# A nanobody interface on a LuxR-type helix-turn-helix domain

The starting design was a nanobody (VHH) modelled with its three CDR loops against helices and neighbouring loops of an HTH luxR-type domain-containing protein from Aureimonas. All structures and binding effects here were computed, not measured, and may be mistaken.

Target sequence: MDAAPNDEQRVAFTRRKVEHRKTFETFQIDEGFARKLRAFGDRYQLTMAELRLVIVLQEGRGLKAAARRIGVGYETVRTQVKSVFIKTGTKRQADVVTLLASFSES

Starting nanobody: QVQLVESGGGSVQPGESLRLSCQASGRVFDILAMAWYRQAPGKQRELVARILNDGSTQYGDSAWGRFTISRDNTRNTVYLQMTSLNVEDTAVYYCNGAYPDDDDPFAIESYWGRGTQVTVSS

Predicted starting complex, target first:
């Protein structure tokens, strides 16, 4: 049973979909992987900044390259990556990559 | 370096409330997040609630709407207010602290308390 969304909820939902689309276009993410990433980010309550970092981490980039790829400073990446680990219950980059690889959308 | 001590567990009847406490000591300025996990007999340990340094919170699926995590920074203590308890909430509840790894700038360490038992039975 779905409650009809109010205007505020509809605007928030639309804004999030736009942010996902822009991110996935920027990183050239195919539709199947995009669905997985959306579900992963929702499951672990990641911000869009944190989700972008997950994309770069699974590509295997070092942190300076990740900072350049995303367009933020090195210290920002240091802070964001620890937040990703905390939110996903992992400790390091390899754990996040493994977690994403085994993640199921349902 | 960090010690976590839980308290507040006990036996209650369905529908009742409990408040768990976890006090951190040692290098508390470096703690990045504190969390409650639980493990029922025969089940895997699962996240109940987490609070990060910026005050943002996460809740596990089983805790949605019934449990509230909060923090008192002056006492380095995190609380789990549990309401509307049912028998499926029976478990050992563990406090967890996430901490920067001293050697790897992109890793964290995890510290665990010994746990406190919550039993919900009629």
């Amino acid at each position: 049973m779905d409650a009809a969304p109010n205007d505020e909820q509809r605007v928030a939902f639309t804004r999030r979909k736009v942010e996902h689309r822009k991110t996935f276009e920027t990183f050239q993410i195919d539709e199947g992987f995009a669905r997985k990433l959306r579900a992963f980010g929702d499951r672990y309550q990641l911000t869009m900044a944190e989700l972008r970092l997950v994309i770069v981490l699974q590509e295997g980039r070092g942190l300076k390259a990740a900072a350049r790829r995303i367009g933020v400073g090195y210290e920002t990446v240091r802070t964001q990556v620890k937040s990703v680990f905390i939110k996903t219950g992992t400790k390091r980059q390899a754990d996040v990559v493994t977690l994403l690889a085994s993640f199921s959308e349902s | 370096q960090v010690q976590l001590v839980e308290s507040g567990g006990g036996s209650v009847q369905p529908g009742e409330s409990l408040r768990l406490s976890c006090q951190a000591s040692g290098r508390v300025f470096d703690i990045l997040a504190m969390a409650w996990y639980r493990q029922a007999p025969g089940k895997q340990r699962e996240l109940v609630a987490r609070i990060l340094n910026d005050g943002s919170t996460q809740y596990g699926d089983s805790a949605w709407g019934r449990f509230t995590i909060s923090r008192d920074n002056t006492r380095n203590t995190v609380y789990l207010q549990m309401t509307s308890l049912n028998v499926e909430d029976t478990a050992v509840y563990y406090c967890n602290g996430a901490y920067p790894d001293d050697d790897d700038p992109f890793a964290i360490e995890s510290y665990w308390g010994r746990g406190t038992q919550v039993t919900v039975s009629s």

Residues are numbered sequentially along each chain, not by an antibody scheme. The nanobody's L32, A33, R50 and A98 gathered around target I86, while L52 and Q58 lay against target K87. In CDR3, F106 reached target L63, Y74 and R78, and I108 covered target K82, F85, I86 and K91. Each round changed a nanobody residue in the working design, the best one so far, and was judged against that design.

## The loops around the target's I86 helix

Round 1 made the swap D104E in CDR3, where the aspartate had no steady contact with the target. This was predicted to impair binding severely. The variant could not be placed with confidence, and the contacts did not explain why an extra methylene mattered so much.

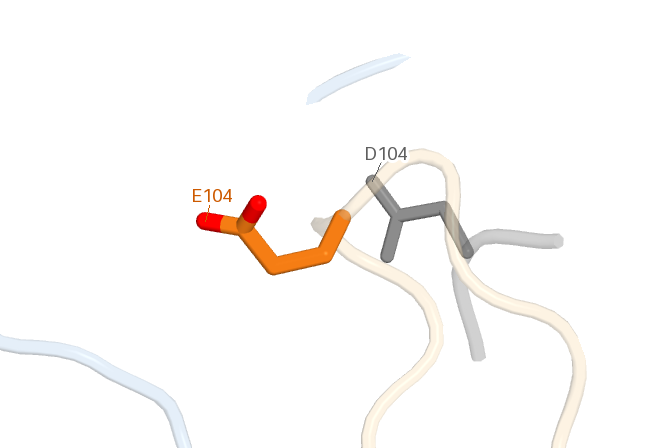
D104E, with no target residue near enough to draw; close-ups show the old side chain in gray, the new one in orange and target residues in blue. Each close-up shows one of several predicted models, with close polar atoms joined by dashes; the description keeps to bonds found in a majority of the models.

Round 2 tried A33I in CDR1, replacing an alanine that rested on target I86. Affinity was expected to fall sharply. No reliable pose emerged, perhaps because a space suited to a methyl group could not hold a branched side chain.

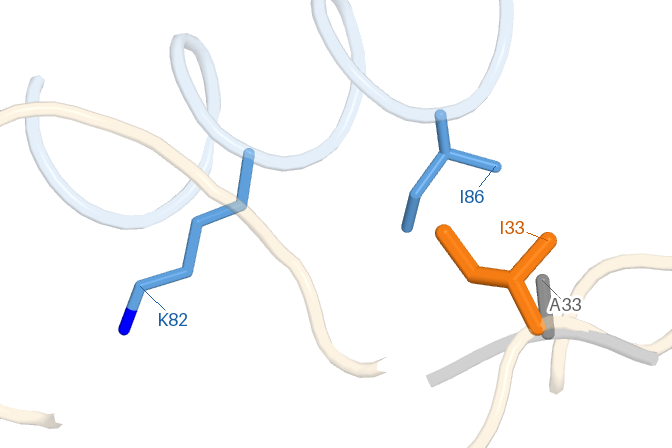
A33I laid onto the earlier design's pose, beside target K82 and I86.

In round 3, R50T replaced a CDR2 arginine that lay against target I86 and hydrogen-bonded to its backbone. The swap was predicted to weaken binding greatly. The pose became uncertain, and threonine was probably too short to supply either interaction.

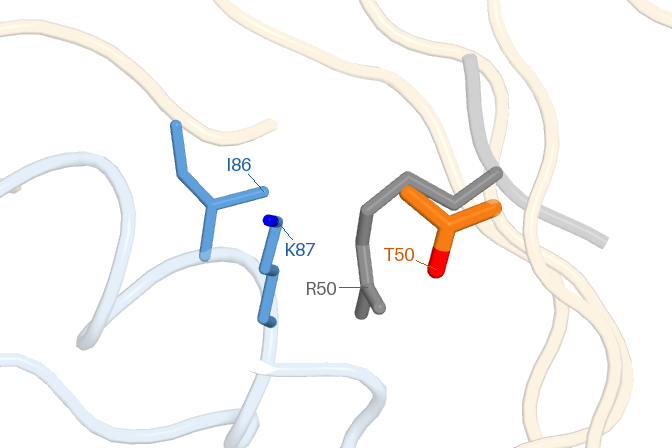
R50T beside target I86 and K87.

Round 4 introduced A107F, where the CDR3 alanine only grazed target K82, F85, K91 and R92. A large loss of affinity was expected. The model gave no dependable arrangement, suggesting that the nearby space could not take a phenyl ring.

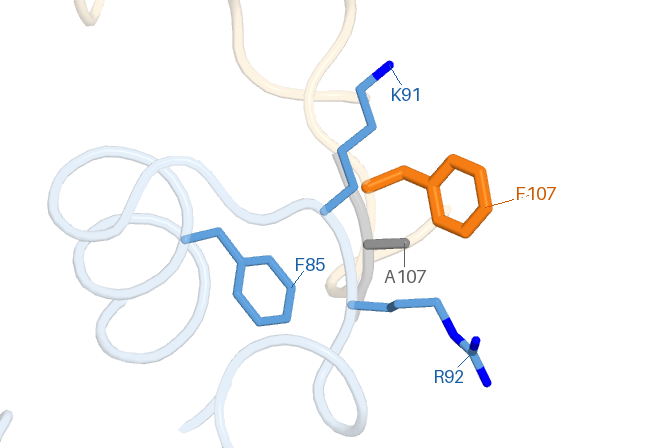
A107F with target F85, K91 and R92.

Round 5 tested P105Y, at a proline whose backbone hydrogen-bonded to target K82. Binding was predicted to be much weaker. No trustworthy pose remained. Proline restricts backbone rotation, so it may have held CDR3 in shape, although tyrosine's bulk could also have interfered.

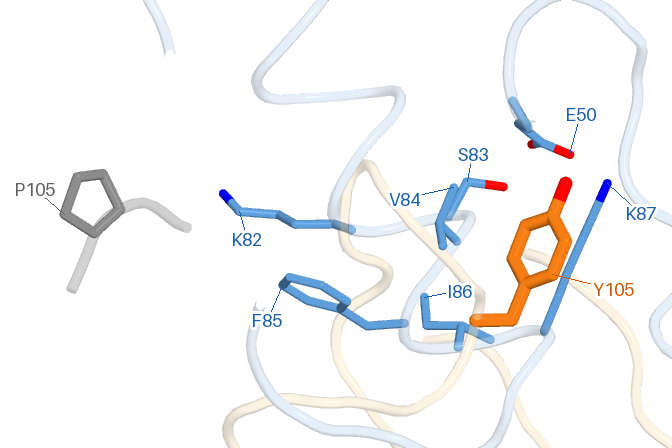
P105Y laid onto the earlier design's pose, near target residues including K82, F85 and I86.

Round 6 returned to the arginine on target I86 with R50S. This was predicted to impair binding heavily, and the nanobody again had no clear placement. Like threonine, serine can donate a hydrogen bond but probably lacked the reach.

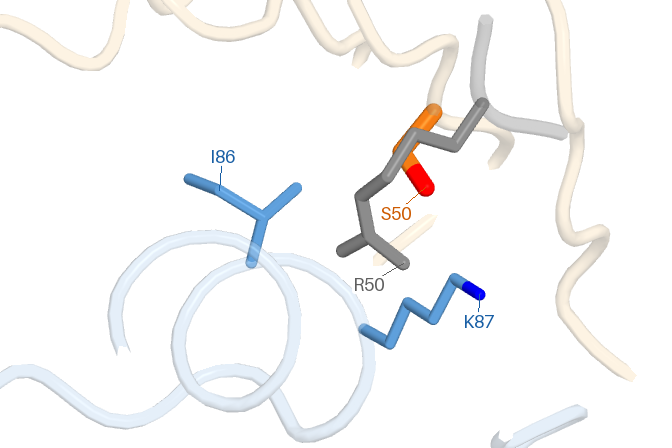
R50S beside target I86 and K87.

## CDR3 near target residues 85 to 91

In round 7, S110Y replaced a serine that just brushed target K91. The swap was predicted to strengthen binding greatly and entered the working design. The tyrosine lay against target G89, T90 and K91 and hydrogen-bonded to the backbone of F85 and T90. Its ring probably covered the loop while carrying a hydroxyl out to backbone groups beyond serine's reach. The gain came even though nanobody D61 lost a salt bridge to target R43 and I108 stopped packing against target K91.

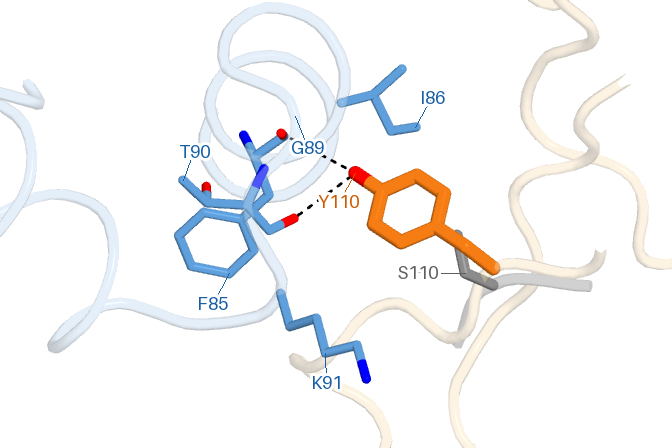
S110Y with target F85, I86, G89, T90 and K91.

Round 8 made A98Y, at another alanine touching target I86. It was expected to reduce affinity. The tyrosine still touched I86, and nanobody I108 regained target K91. However, R50 and Q58 lost hydrogen bonds to the backbone of target I86 and K87, respectively, and L52 lost contact with I86. The larger ring may have nudged CDR2 out of position.

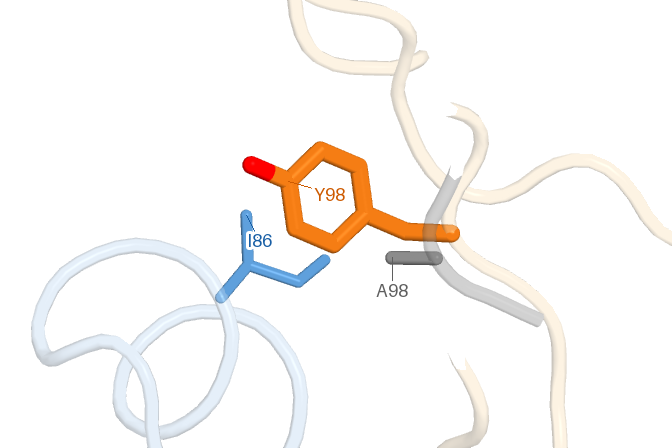
A98Y beside target I86.

Round 9 tried Y110N, replacing the tyrosine that covered target G89 to K91 and bonded to the backbone of F85 and T90. Binding was predicted to weaken markedly. Asparagine only skimmed K91, and renewed packing of nanobody I108 on that lysine did not compensate. A polar group without the ring's length and surface seemed insufficient.

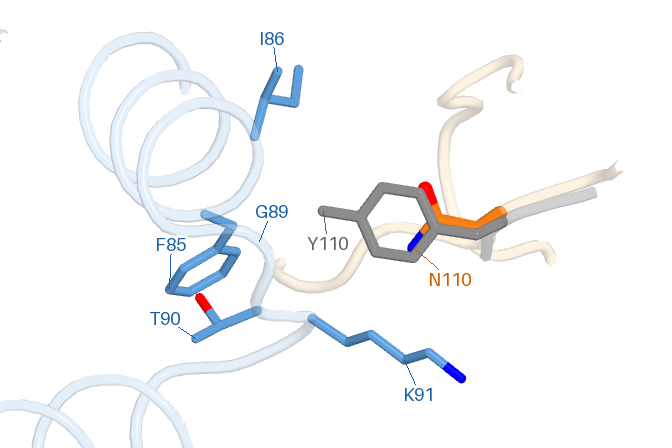
Y110N with target F85, I86, G89, T90 and K91.

Round 10 replaced the same tyrosine through Y110D. A steep drop in affinity was expected, and no convincing pose was found. Aspartate presumably could neither cover the loop nor donate a hydrogen bond to its backbone.

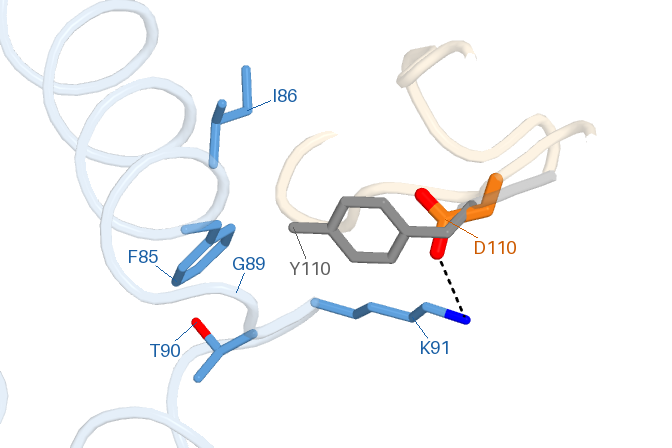
Y110D with target F85, I86, G89, T90 and K91.

## CDR1 and the CDR2 edge

Round 11 made L32I, at a leucine lying against target I86. This was predicted to impair binding badly. Isoleucine kept that contact and nanobody D61 recovered its salt bridge to target R43, so the contacts did not account for the loss. Branching closer to the backbone may have suited CDR1 poorly.

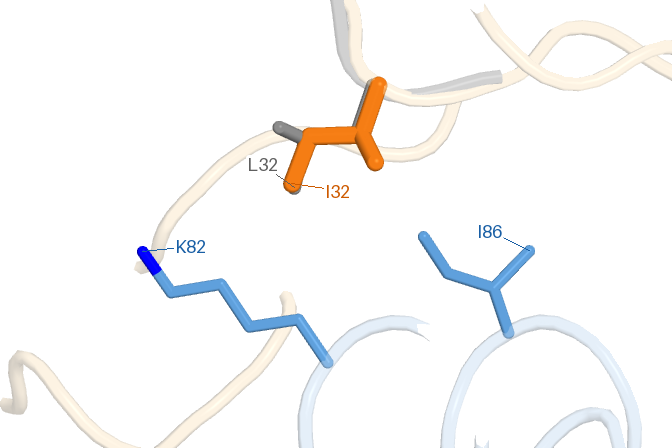
L32I beside target K82 and I86.

In round 12, T57I changed a CDR2 threonine that scarcely met target Q45. Predicted binding stayed about the same, and the swap was not kept. Isoleucine made equally little contact, so its added hydrophobic surface probably went unused.

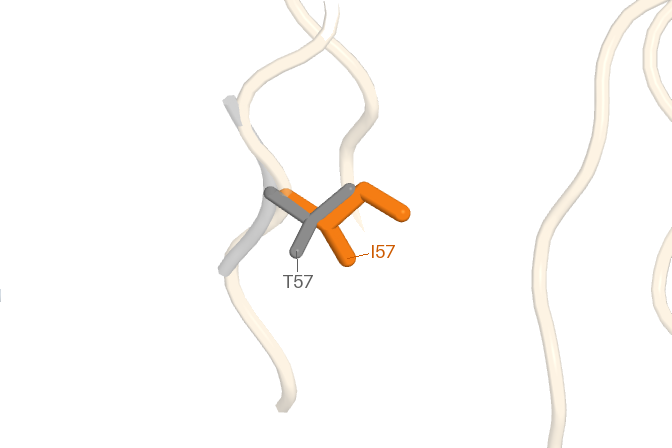
T57I, with no target residue near enough to draw.

Round 13 tested Q58E. The glutamine rested on target Q45 and K87 and hydrogen-bonded to the backbone of Y44 and K87. The swap was expected to reduce affinity substantially. Glutamate kept the packing but lost the hydrogen bonds, and nanobody L52 lost contact with target I86. Glutamine's amide can donate to backbone carbonyls whereas a carboxylate cannot, which likely mattered more than any attraction to the nearby lysine.

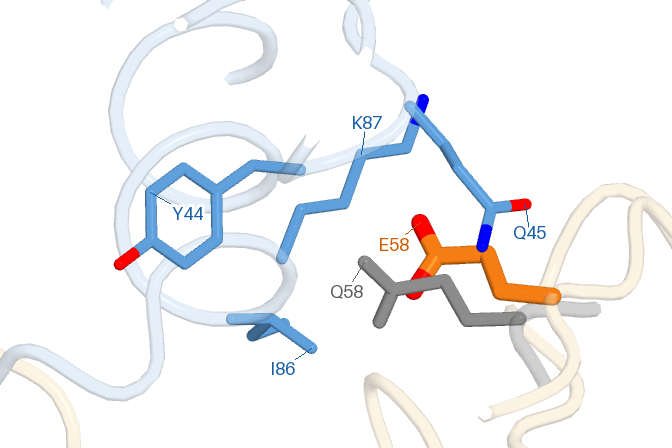
Q58E with target Y44, Q45, I86 and K87.

Round 14 applied T57Q to the threonine at the fringe of target Q45. Affinity was expected to be essentially unchanged, so threonine stayed. Glutamine also hardly touched Q45, consistent with a side chain that contributed little to the interface.

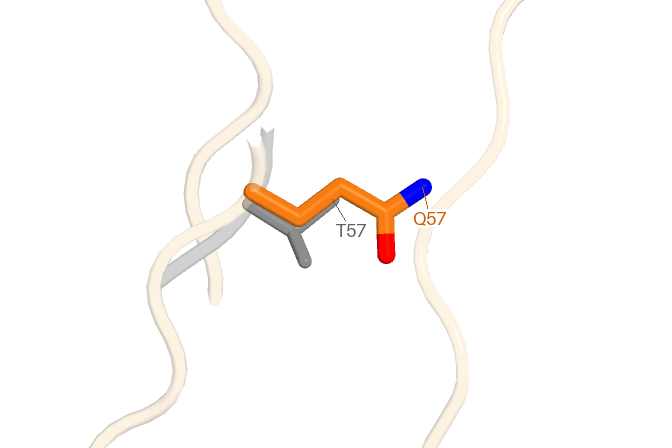
T57Q, with no target residue near enough to draw.

## Across the CDR3 and CDR2 faces

Round 15 introduced F106D, where the phenylalanine now lay against target L63 and R78. This was predicted to improve binding, and it joined the working design. Aspartate retained contact with L63 and formed salt bridges to target R78 and K82. A negative charge apparently complemented this basic patch better than an aromatic ring did.

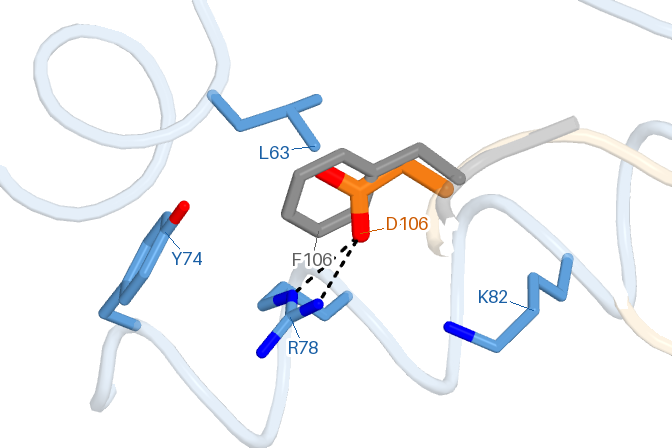
F106D with target L63, Y74, R78 and K82.

In round 16, L52A shortened a leucine that touched target S83, I86 and K87. It was predicted to weaken binding. Alanine made no lasting contact, and CDR3's interactions shifted: D104 paired with target R92 and the P105 backbone bonded to target R78 and K82, while D106 lost its salt bridge to K82. The new polar contacts apparently did not make up for what was lost.

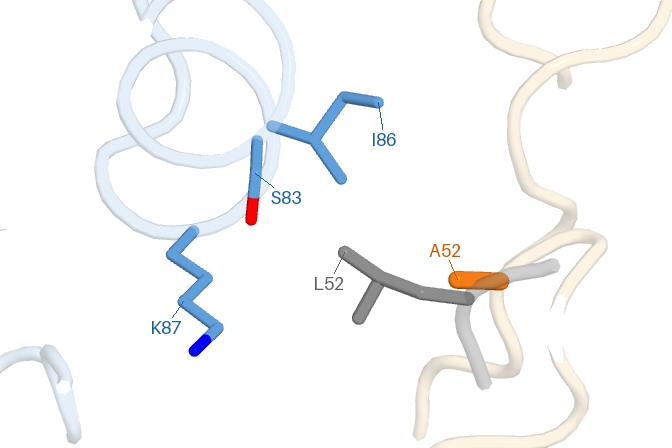
L52A with target S83, I86 and K87.

Round 17 tried Y59L, at a residue hydrogen-bonded through its backbone to target Q45. Little change in binding was predicted, and tyrosine was retained. Leucine preserved the bond, probably because it did not depend on the side chain.

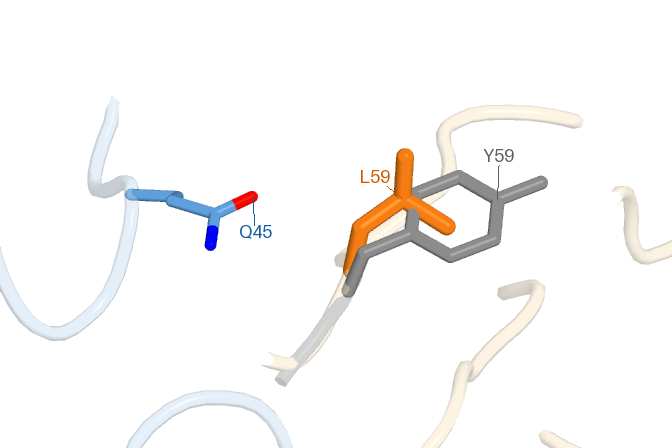
Y59L beside target Q45.

Round 18 made Y110E, at the tyrosine spanning target G89 to K91 and bonded to the backbone of F85 and T90. The swap was expected to reduce affinity greatly. Glutamate merely grazed K91, and nanobody D106 lost its salt bridge to target K82. Added contacts from L32 and P105 to target K82, and from I108 to K91, did not offset this. Like the other non-aromatic residues here, glutamate seemed unable to combine packing with backbone hydrogen bonding.

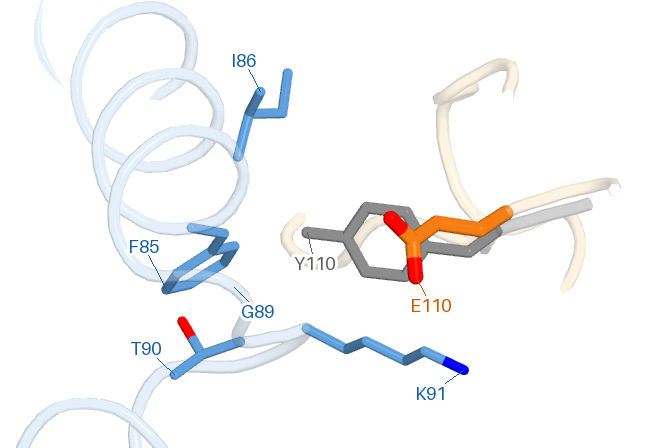
Y110E with target F85, I86, G89, T90 and K91.

## The resulting interface

The best design overall carried S110Y+F106D. It was predicted to bind far more strongly than the starting nanobody, with a confidently modelled interface.

Final nanobody: QVQLVESGGGSVQPGESLRLSCQASGRVFDILAMAWYRQAPGKQRELVARILNDGSTQYGDSAWGRFTISRDNTRNTVYLQMTSLNVEDTAVYYCNGAYPDDDDPDAIEYYWGRGTQVTVSS

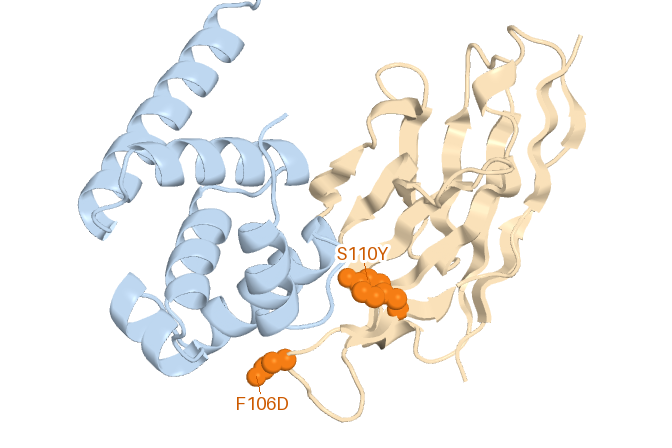
The final complex, with the target in pale blue, the nanobody in pale orange and the side chains changed by S110Y+F106D as orange spheres.

The predictions favored a close fit around target I86, with nanobody L32 and L52 for hydrophobic packing and small alanines at 33 and 98. They also favored side chains able to hydrogen-bond to the target's backbone: a long arginine at 50, a neutral amide at 58 and tyrosine at 110, whose ring covered target G89 to K91. Aspartate at 106 suited target R78 and K82. I108 provided packing and a backbone hydrogen bond throughout the main site, though it was never varied. Positions 57 and 59 tolerated the swaps tried.

The predictions argued against adding bulk at nanobody positions 33, 98 and 107, shortening R50 or L52, and disturbing L32, D104 or P105. A nearby target lysine was not reason enough to add an acid: negative charge was favored at 106, where it formed salt bridges, and disfavored at 58 and 110, where it cost hydrogen bonds to the target's backbone.